# Nanobody substitutions against a Pocillopora crystallin domain

The nanobody covered a surface made mostly of loops, with a small contribution from a strand, on a beta/gamma crystallin 'Greek key' domain-containing protein from Pocillopora. A nonpolar patch of proline and isoleucine lay among acidic and basic side chains, so the site offered both hydrophobic packing and charge pairing. Nothing was tested at the bench: all structures and all changes in binding described here were computed.

Target sequence, possibly a single domain of the protein: MPRALLNCGTSMADLAVSLHQEEEYQPPNGQLVKDDTPDLAAINLPIGARSIKVGRAAGGWKVFSKVNYQGNTGTVEQGKNYPNPKEMGLERDQAVMSLKRHGS

Starting nanobody (VHH): QVQLQESGGGLVQPGGSLRLSCTASESIIGIALMGWYRQISGKERELVARINLADGNTDYSDSVKGRFTITRDNTKNTVYLQMNSLKRGDTAVYYCNANRVSDGRFSRIWGQGTQVTVSS

Predicted complex (target, then binder):
Amino acid sequence: MPRALLNCGTSMADLAVSLHQEEEYQPPNGQLVKDDTPDLAAINLPIGARSIKVGRAAGGWKVFSKVNYQGNTGTVEQGKNYPNPKEMGLERDQAVMSLKRHGS
Amino acid sequence: QVQLQESGGGLVQPGGSLRLSCTASESIIGIALMGWYRQISGKERELVARINLADGNTDYSDSVKGRFTITRDNTKNTVYLQMNSLKRGDTAVYYCNANRVSDGRFSRIWGQGTQVTVSS
């Protein structure tokens, strides 16, 4: 099976971070972001995200427990899924309220 | 101490309608999101509908879109779930919840649940 055929095309999800209100990627229809996002409440996540999926081509990101890149922070890597805040480097009773690309 | 009081569950035939209510027992400073989850027997709790209390935006699971409507009464700290065109697969315990983030901390309050049974 040619590798080129298996790797043709990149979906929007591959380039994005999928933000989920609940742990364990629930609900399964996450909010997709591709750009630095200073306030998850502004994109209809008023209590933030408690799990995320990082697209395989989305790059690395910093996540923050408060809006405007404030509060506790963690680092997440492309192609990985993070089922709860502690796996992202936050406290378990926190949520992602903002996120930005590494180096931005 | 904040509590959620649910009402409106019961037995209904397929195609019928029910309206669930959820009222907070006192002022809920910092509540950002209220919603309804359900637990079908033998399954995990799943989101049904949610409403952002700041701007009124709503979100629904795909299985209920077009049939269920969440609304709020800003004067009574109450949200409603209007359930139309009910199917046997909607049979579940329905739970209200309220969610807040304050100073970077998340907390959640659940109601006791109300049974909805769709049966001919």

Residues were numbered sequentially along each chain, without an antibody numbering scheme. In the starting design, binder residues Ala32 and Leu33 in CDR1 and Asn52 in CDR2 rested on target Pro46. The binder's CDR3 gathered Asn99, Val101 and Phe106 around target Ile47, and its Asp103, Arg105 and Arg108 formed salt bridges with target Lys66, Asp93 and Glu22, respectively. Each step made one substitution in the running best and was judged against it.

## The CDR3 tip

Step 1, D103N, was predicted to weaken binding. Binder Asp103 had paired with target Lys66, whereas the asparagine variant could not be placed on the target with confidence. Asparagine keeps roughly the shape of aspartate but lacks its charge, which suggested that the attraction to lysine mattered in the starting design.

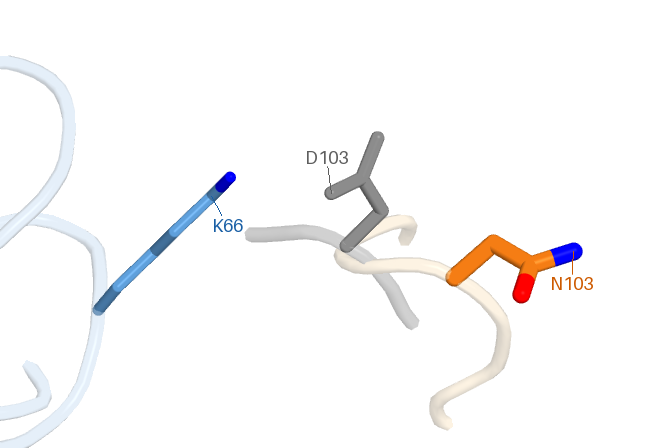
D103N overlaid on the earlier design's pose near target Lys66, with the old side chain in gray, the new one in orange and target residues in blue. Each close-up shows one of several predicted models, with close polar atoms joined by dashes; the text counts only contacts that most of the models share.

In step 2, G104S scored below the running best. Binder Gly104 had grazed target Ser65, Lys66, Asp93, Gln94 and Ala95, and with serine no reliable binding mode emerged. Even a small side chain may have crowded these loops, or the CDR3 may have needed backbone angles that glycine adopts most easily.

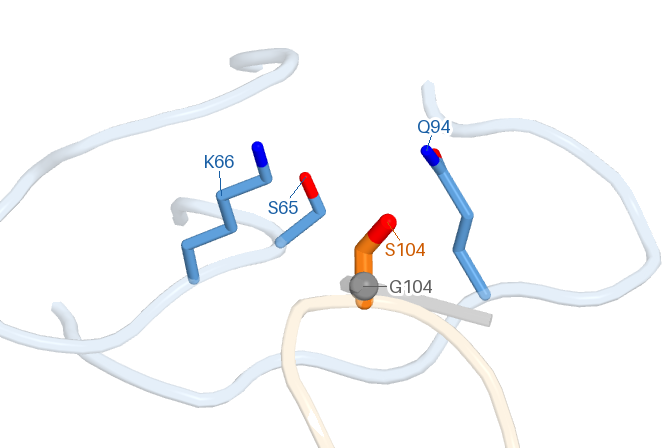
G104S with target Ser65, Lys66 and Gln94.

## Around target Asn44, Pro46 and Ile47

The CDR1 substitution L33H, in step 3, was expected to hurt. Binder Leu33 had lain against target Pro46, and the histidine variant's position on the target was uncertain. A flat, polar imidazole was probably a poorer partner for the proline ring than a branched hydrocarbon side chain.

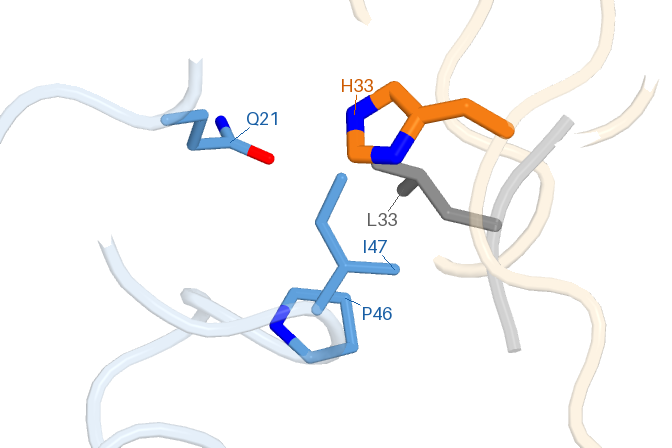
L33H with target Gln21, Pro46 and Ile47.

Step 4 introduced N99D in CDR3, which scored about level with the running best and was not kept. Binder Asn99 and its replacement both leaned on target Ile47. The two are similar in size and neither is a natural match for isoleucine, so the contact appeared indifferent to the added charge.

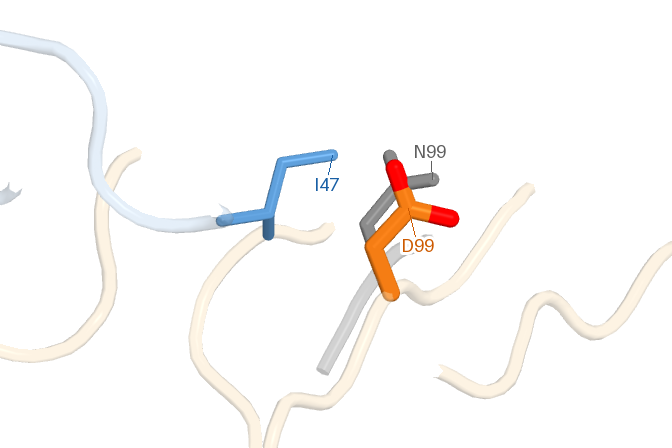
N99D with target Ile47.

In step 5, D55N in CDR2 was predicted to strengthen binding, and the variant became the running best. Binder Asp55 had made no consistent contact with the target, but Asn55 formed a hydrogen bond with target Asn44, and binder Asn52 gained one to the same residue. An amide can both donate and accept hydrogen bonds, whereas a carboxylate normally only accepts them, which may have suited this polar spot.

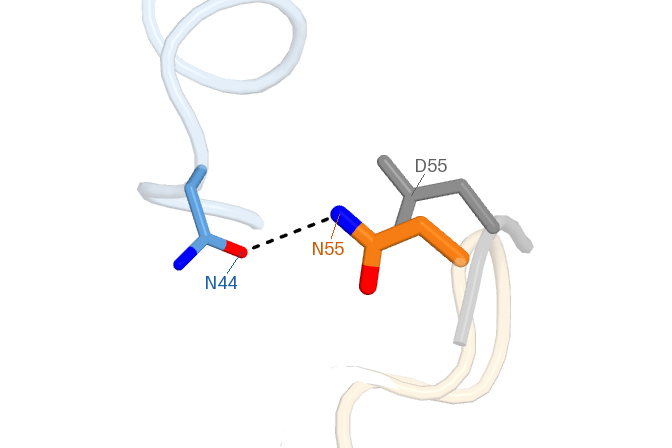
D55N with target Asn44.

N52L, made in step 6, scored far below the running best. Binder Asn52 had hydrogen-bonded to target Asn44 while resting on Pro46, and the leucine variant had no dependable pose. Leucine is nonpolar like the proline, but its side chain cannot form hydrogen bonds, so the loss of the polar link was a likely contributor.

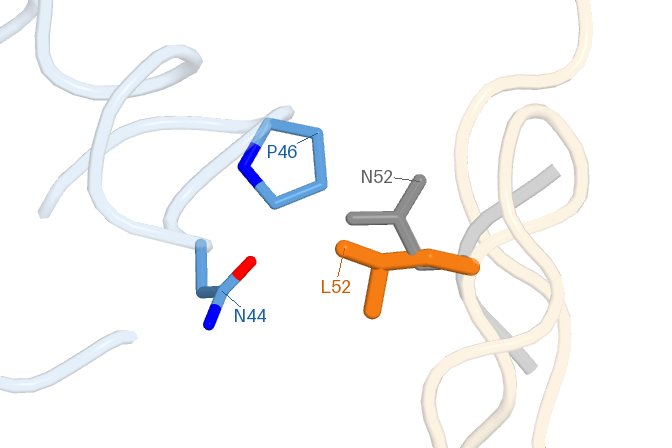
N52L with target Asn44 and Pro46.

Step 7 placed R100W in CDR3, a substitution that was expected to help and was carried forward alongside D55N. Binder Arg100 had no lasting contact with the target, and Trp100 only brushed target Ile47. So light a contact hardly explained the gain. The large indole may instead have supported the conformation of the loop.

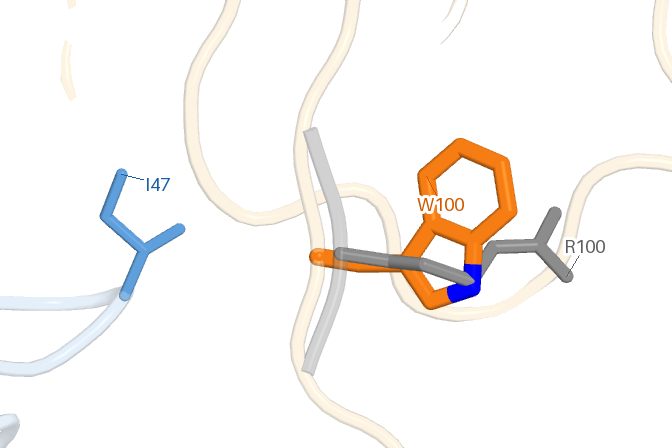
R100W with target Ile47.

## CDR3 and the target's charged loops

In step 8, R105H was predicted to weaken binding. Binder Arg105 had lain against target Asp93 and formed a salt bridge with it. His105 hydrogen-bonded to Asp93 and touched both that residue and Gln94, but the salt bridge was gone. Histidine is shorter and mostly uncharged at neutral pH, and its contacts apparently did not make up for the ion pair.

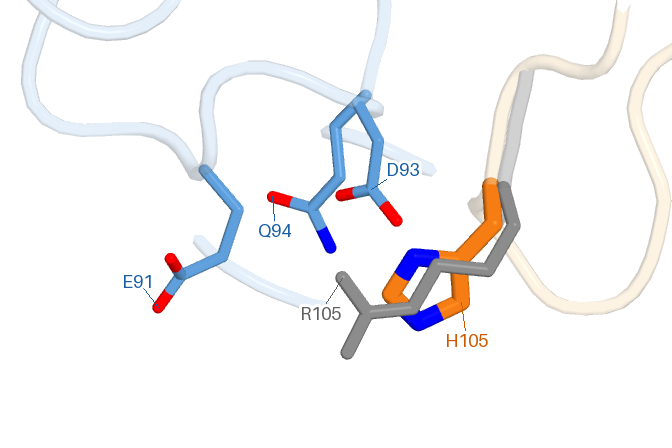
R105H with target Glu91, Asp93 and Gln94.

N99M scored above the running best in step 9 and joined D55N and R100W. Binder Met99 sat against target Ile47, as the asparagine had. Elsewhere, the binder's framework residue Tyr37 came to rest on target Glu22, and binder Asn52 lost its contact with target Pro46. A flexible, nonpolar side chain plausibly fitted the isoleucine better than either asparagine or aspartate, although the neighbouring shifts may also have contributed.

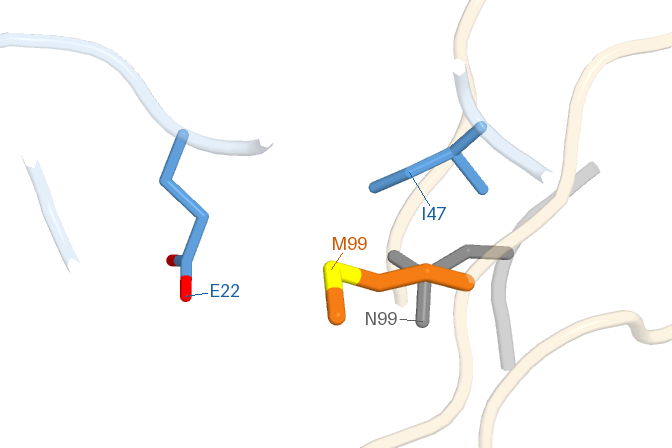
N99M with target Glu22 and Ile47.

Step 10, G104R, was expected to hurt substantially. Binder Gly104 had been skimming target Ser65, Asp93, Gln94 and Ala95, and the arginine variant yielded no trustworthy complex. Since serine had also scored below glycine, the position seemed to leave little room, or little backbone freedom, for a side chain.

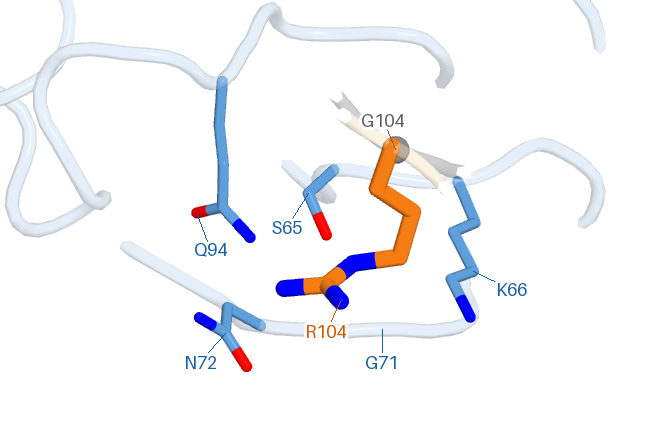
G104R overlaid on the earlier design's pose, with target Ser65, Lys66, Gly71, Asn72 and Gln94.

## The hydrophobic patch and its edge

With W100M in step 11, predicted binding weakened. Tryptophan and methionine at this binder position each made only glancing contact with target Ile47, so the contacts did not account for the difference. Tryptophan had now outscored both arginine and methionine, which pointed to a role for its rigid aromatic bulk.

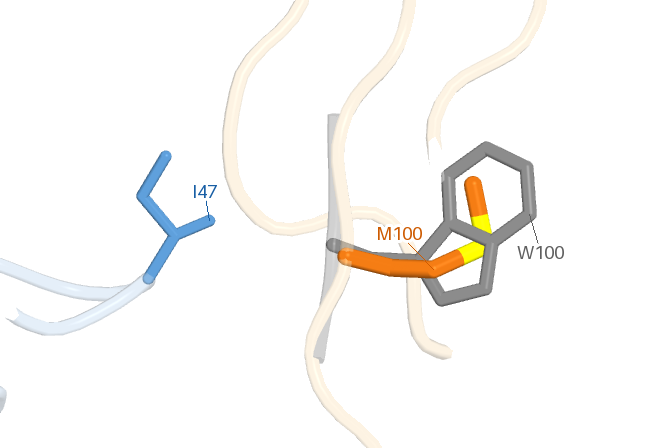
W100M with target Ile47.

In step 12, V101A scored below the running best. Binder Val101 had packed against target Ile47, and alanine still reached it. Removing two methyl groups presumably left less nonpolar surface buried, even though the contact partner was unchanged.

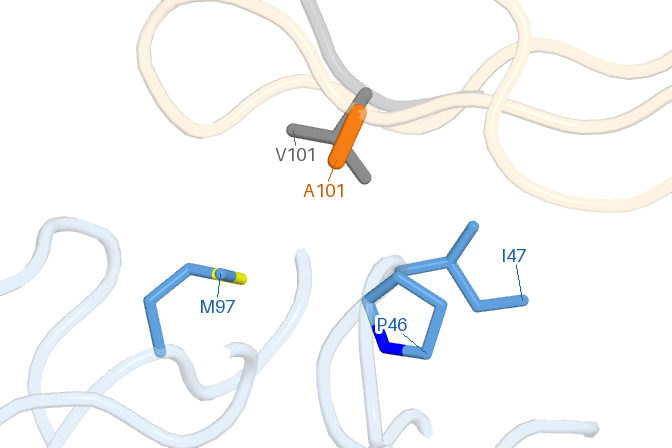
V101A with target Pro46, Ile47 and Met97.

N52P was expected to hurt in step 13. The hydrogen bond from binder Asn52 to target Asn44 disappeared, and proline made no persistent contact in its place. Proline also restricts the backbone, but it shared with leucine the lack of a polar side chain, supporting the inference that this position needed one.

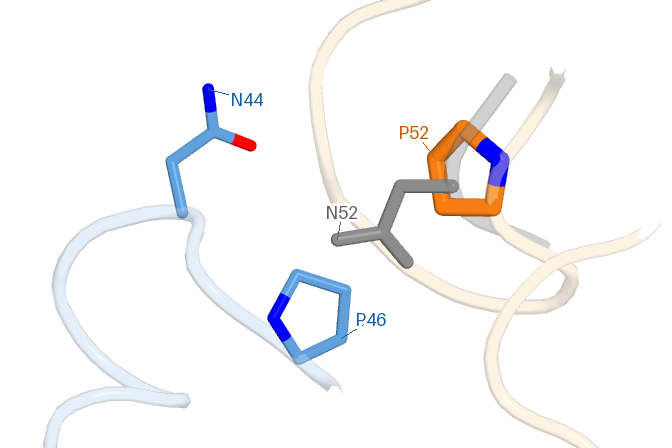
N52P with target Asn44 and Pro46.

## The CDR3 and CDR1 contact surfaces

Step 14, R105Q, was predicted to weaken binding greatly. The binder lost its salt bridge to target Asp93, Gln105 lay against target Lys66 instead, and the pose shifted. Binder Gly104 gained a backbone-to-backbone hydrogen bond with target Val67, and binder Phe106 picked up target Gln94 and Ala95. Meanwhile, binder Ala32 and Leu33 left target Pro46, and binder Tyr37 left target Glu22. Together with the histidine result, this suggested that arginine's charge and reach anchored the loop at Asp93.

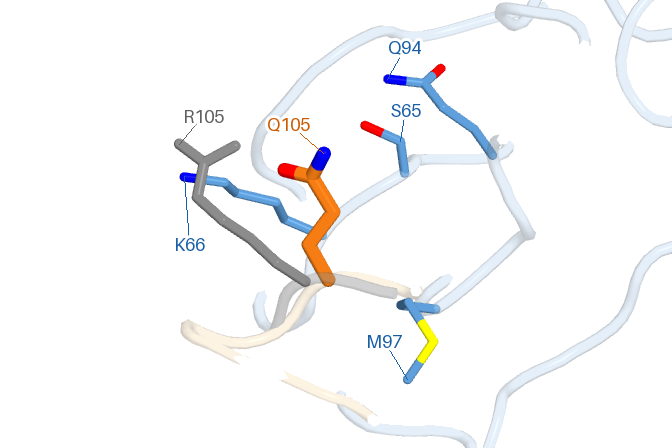
R105Q with the old binder overlaid on the new pose, showing target Ser65, Lys66, Gln94 and Met97.

In step 15, L33G fell far below the running best. Binder Leu33 had by then been covering both Pro46 and Ile47 of the target, and the glycine variant did not settle into a credible pose. Glycine removes the side chain entirely and loosens the backbone. As histidine had also been a poor replacement, the patch appeared to favor aliphatic bulk here.

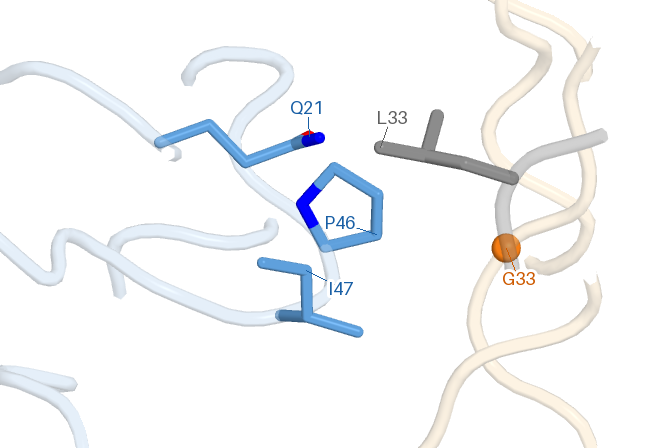
L33G with target Gln21, Pro46 and Ile47.

G30N, the substitution in step 16, left predicted binding essentially unchanged and was not adopted. Neither glycine nor asparagine at this CDR1 position engaged the target steadily, consistent with a site outside the contact surface.

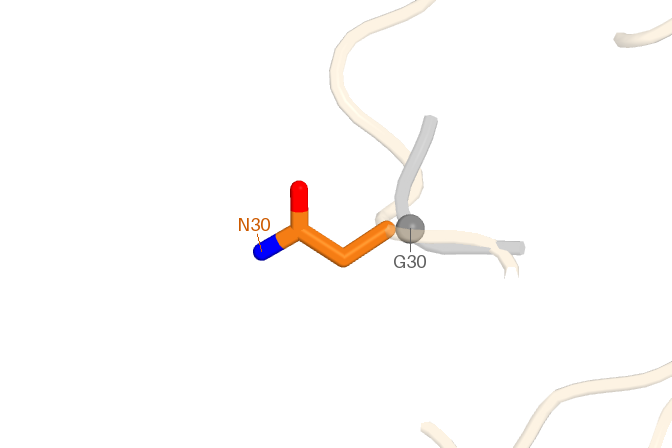
G30N, with no target residue near enough to be drawn.

F106E in step 17 was expected to hurt severely. Binder Phe106 had packed against target Ile47 and Arg50 and made a backbone-to-backbone hydrogen bond with target Asp93. With glutamate, the docking was unreliable. Although glutamate could in principle pair with that arginine, it removed the aromatic ring and would have brought a negative charge close to the isoleucine and aspartate, both probably costly.

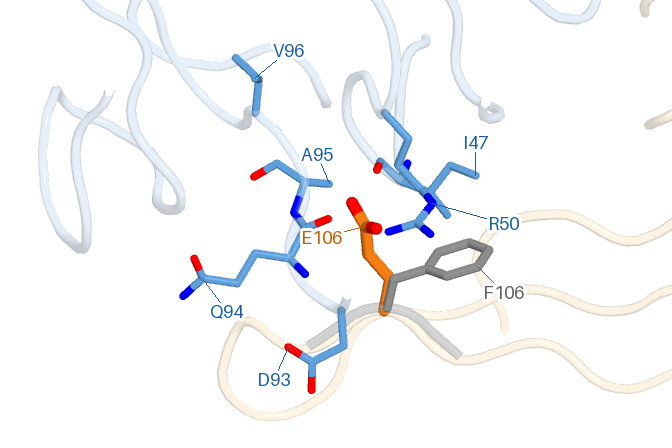
F106E overlaid on the earlier design's pose, with target Ile47, Arg50, Asp93, Gln94, Ala95 and Val96.

## The resulting interface

The overall best design came from step 9 and carried D55N, N99M and R100W. It scored far above the starting design, and its interface was predicted with confidence.

Final sequence: QVQLQESGGGLVQPGGSLRLSCTASESIIGIALMGWYRQISGKERELVARINLANGNTDYSDSVKGRFTITRDNTKNTVYLQMNSLKRGDTAVYYCNAMWVSDGRFSRIWGQGTQVTVSS

In this complex, binder Tyr37 hydrogen-bonded to target Glu22, and the binder's own Arg50 formed a salt bridge with that glutamate while resting on target Pro27. Binder Asn57 lay against target Asn44. Binder Asn55, Trp100 and Asp103 were not among the principal contacts, so their roles in the final pose remained uncertain.

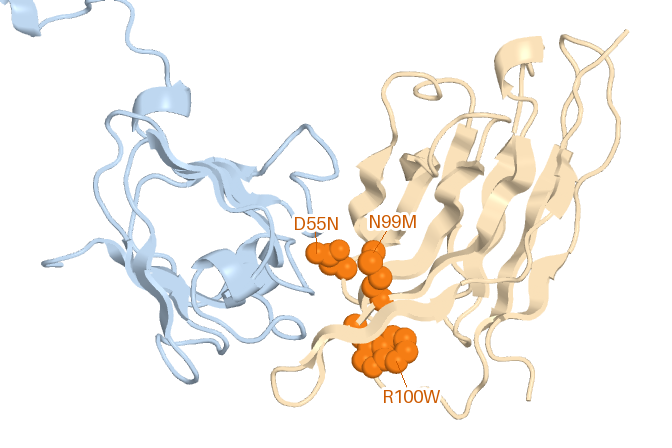
The whole final complex, with the target in pale blue, the binder in pale orange and the side chains that differ from the start as orange spheres.

## What the predictions favored

The predictions favored nonpolar cover over target Pro46 and Ile47, supplied by leucine at binder position 33, methionine at 99, valine at 101 and phenylalanine at 106. Tryptophan was preferred at position 100, perhaps for indirect reasons. Near target Asn44, amides at binder positions 52 and 55 scored best. Target Asp93 was best matched by arginine at binder position 105, and aspartate outscored asparagine at 103, where it initially met target Lys66. Binder Tyr37, Arg50 and Arg108 engaged target Glu22, although none of them was varied.

The changes to avoid, on these predictions, were adding a side chain at binder Gly104, shrinking Leu33 or Val101, placing polar or charged groups at 33 or 106, replacing Asn52 with a nonpolar residue, and removing the positive charge at 105.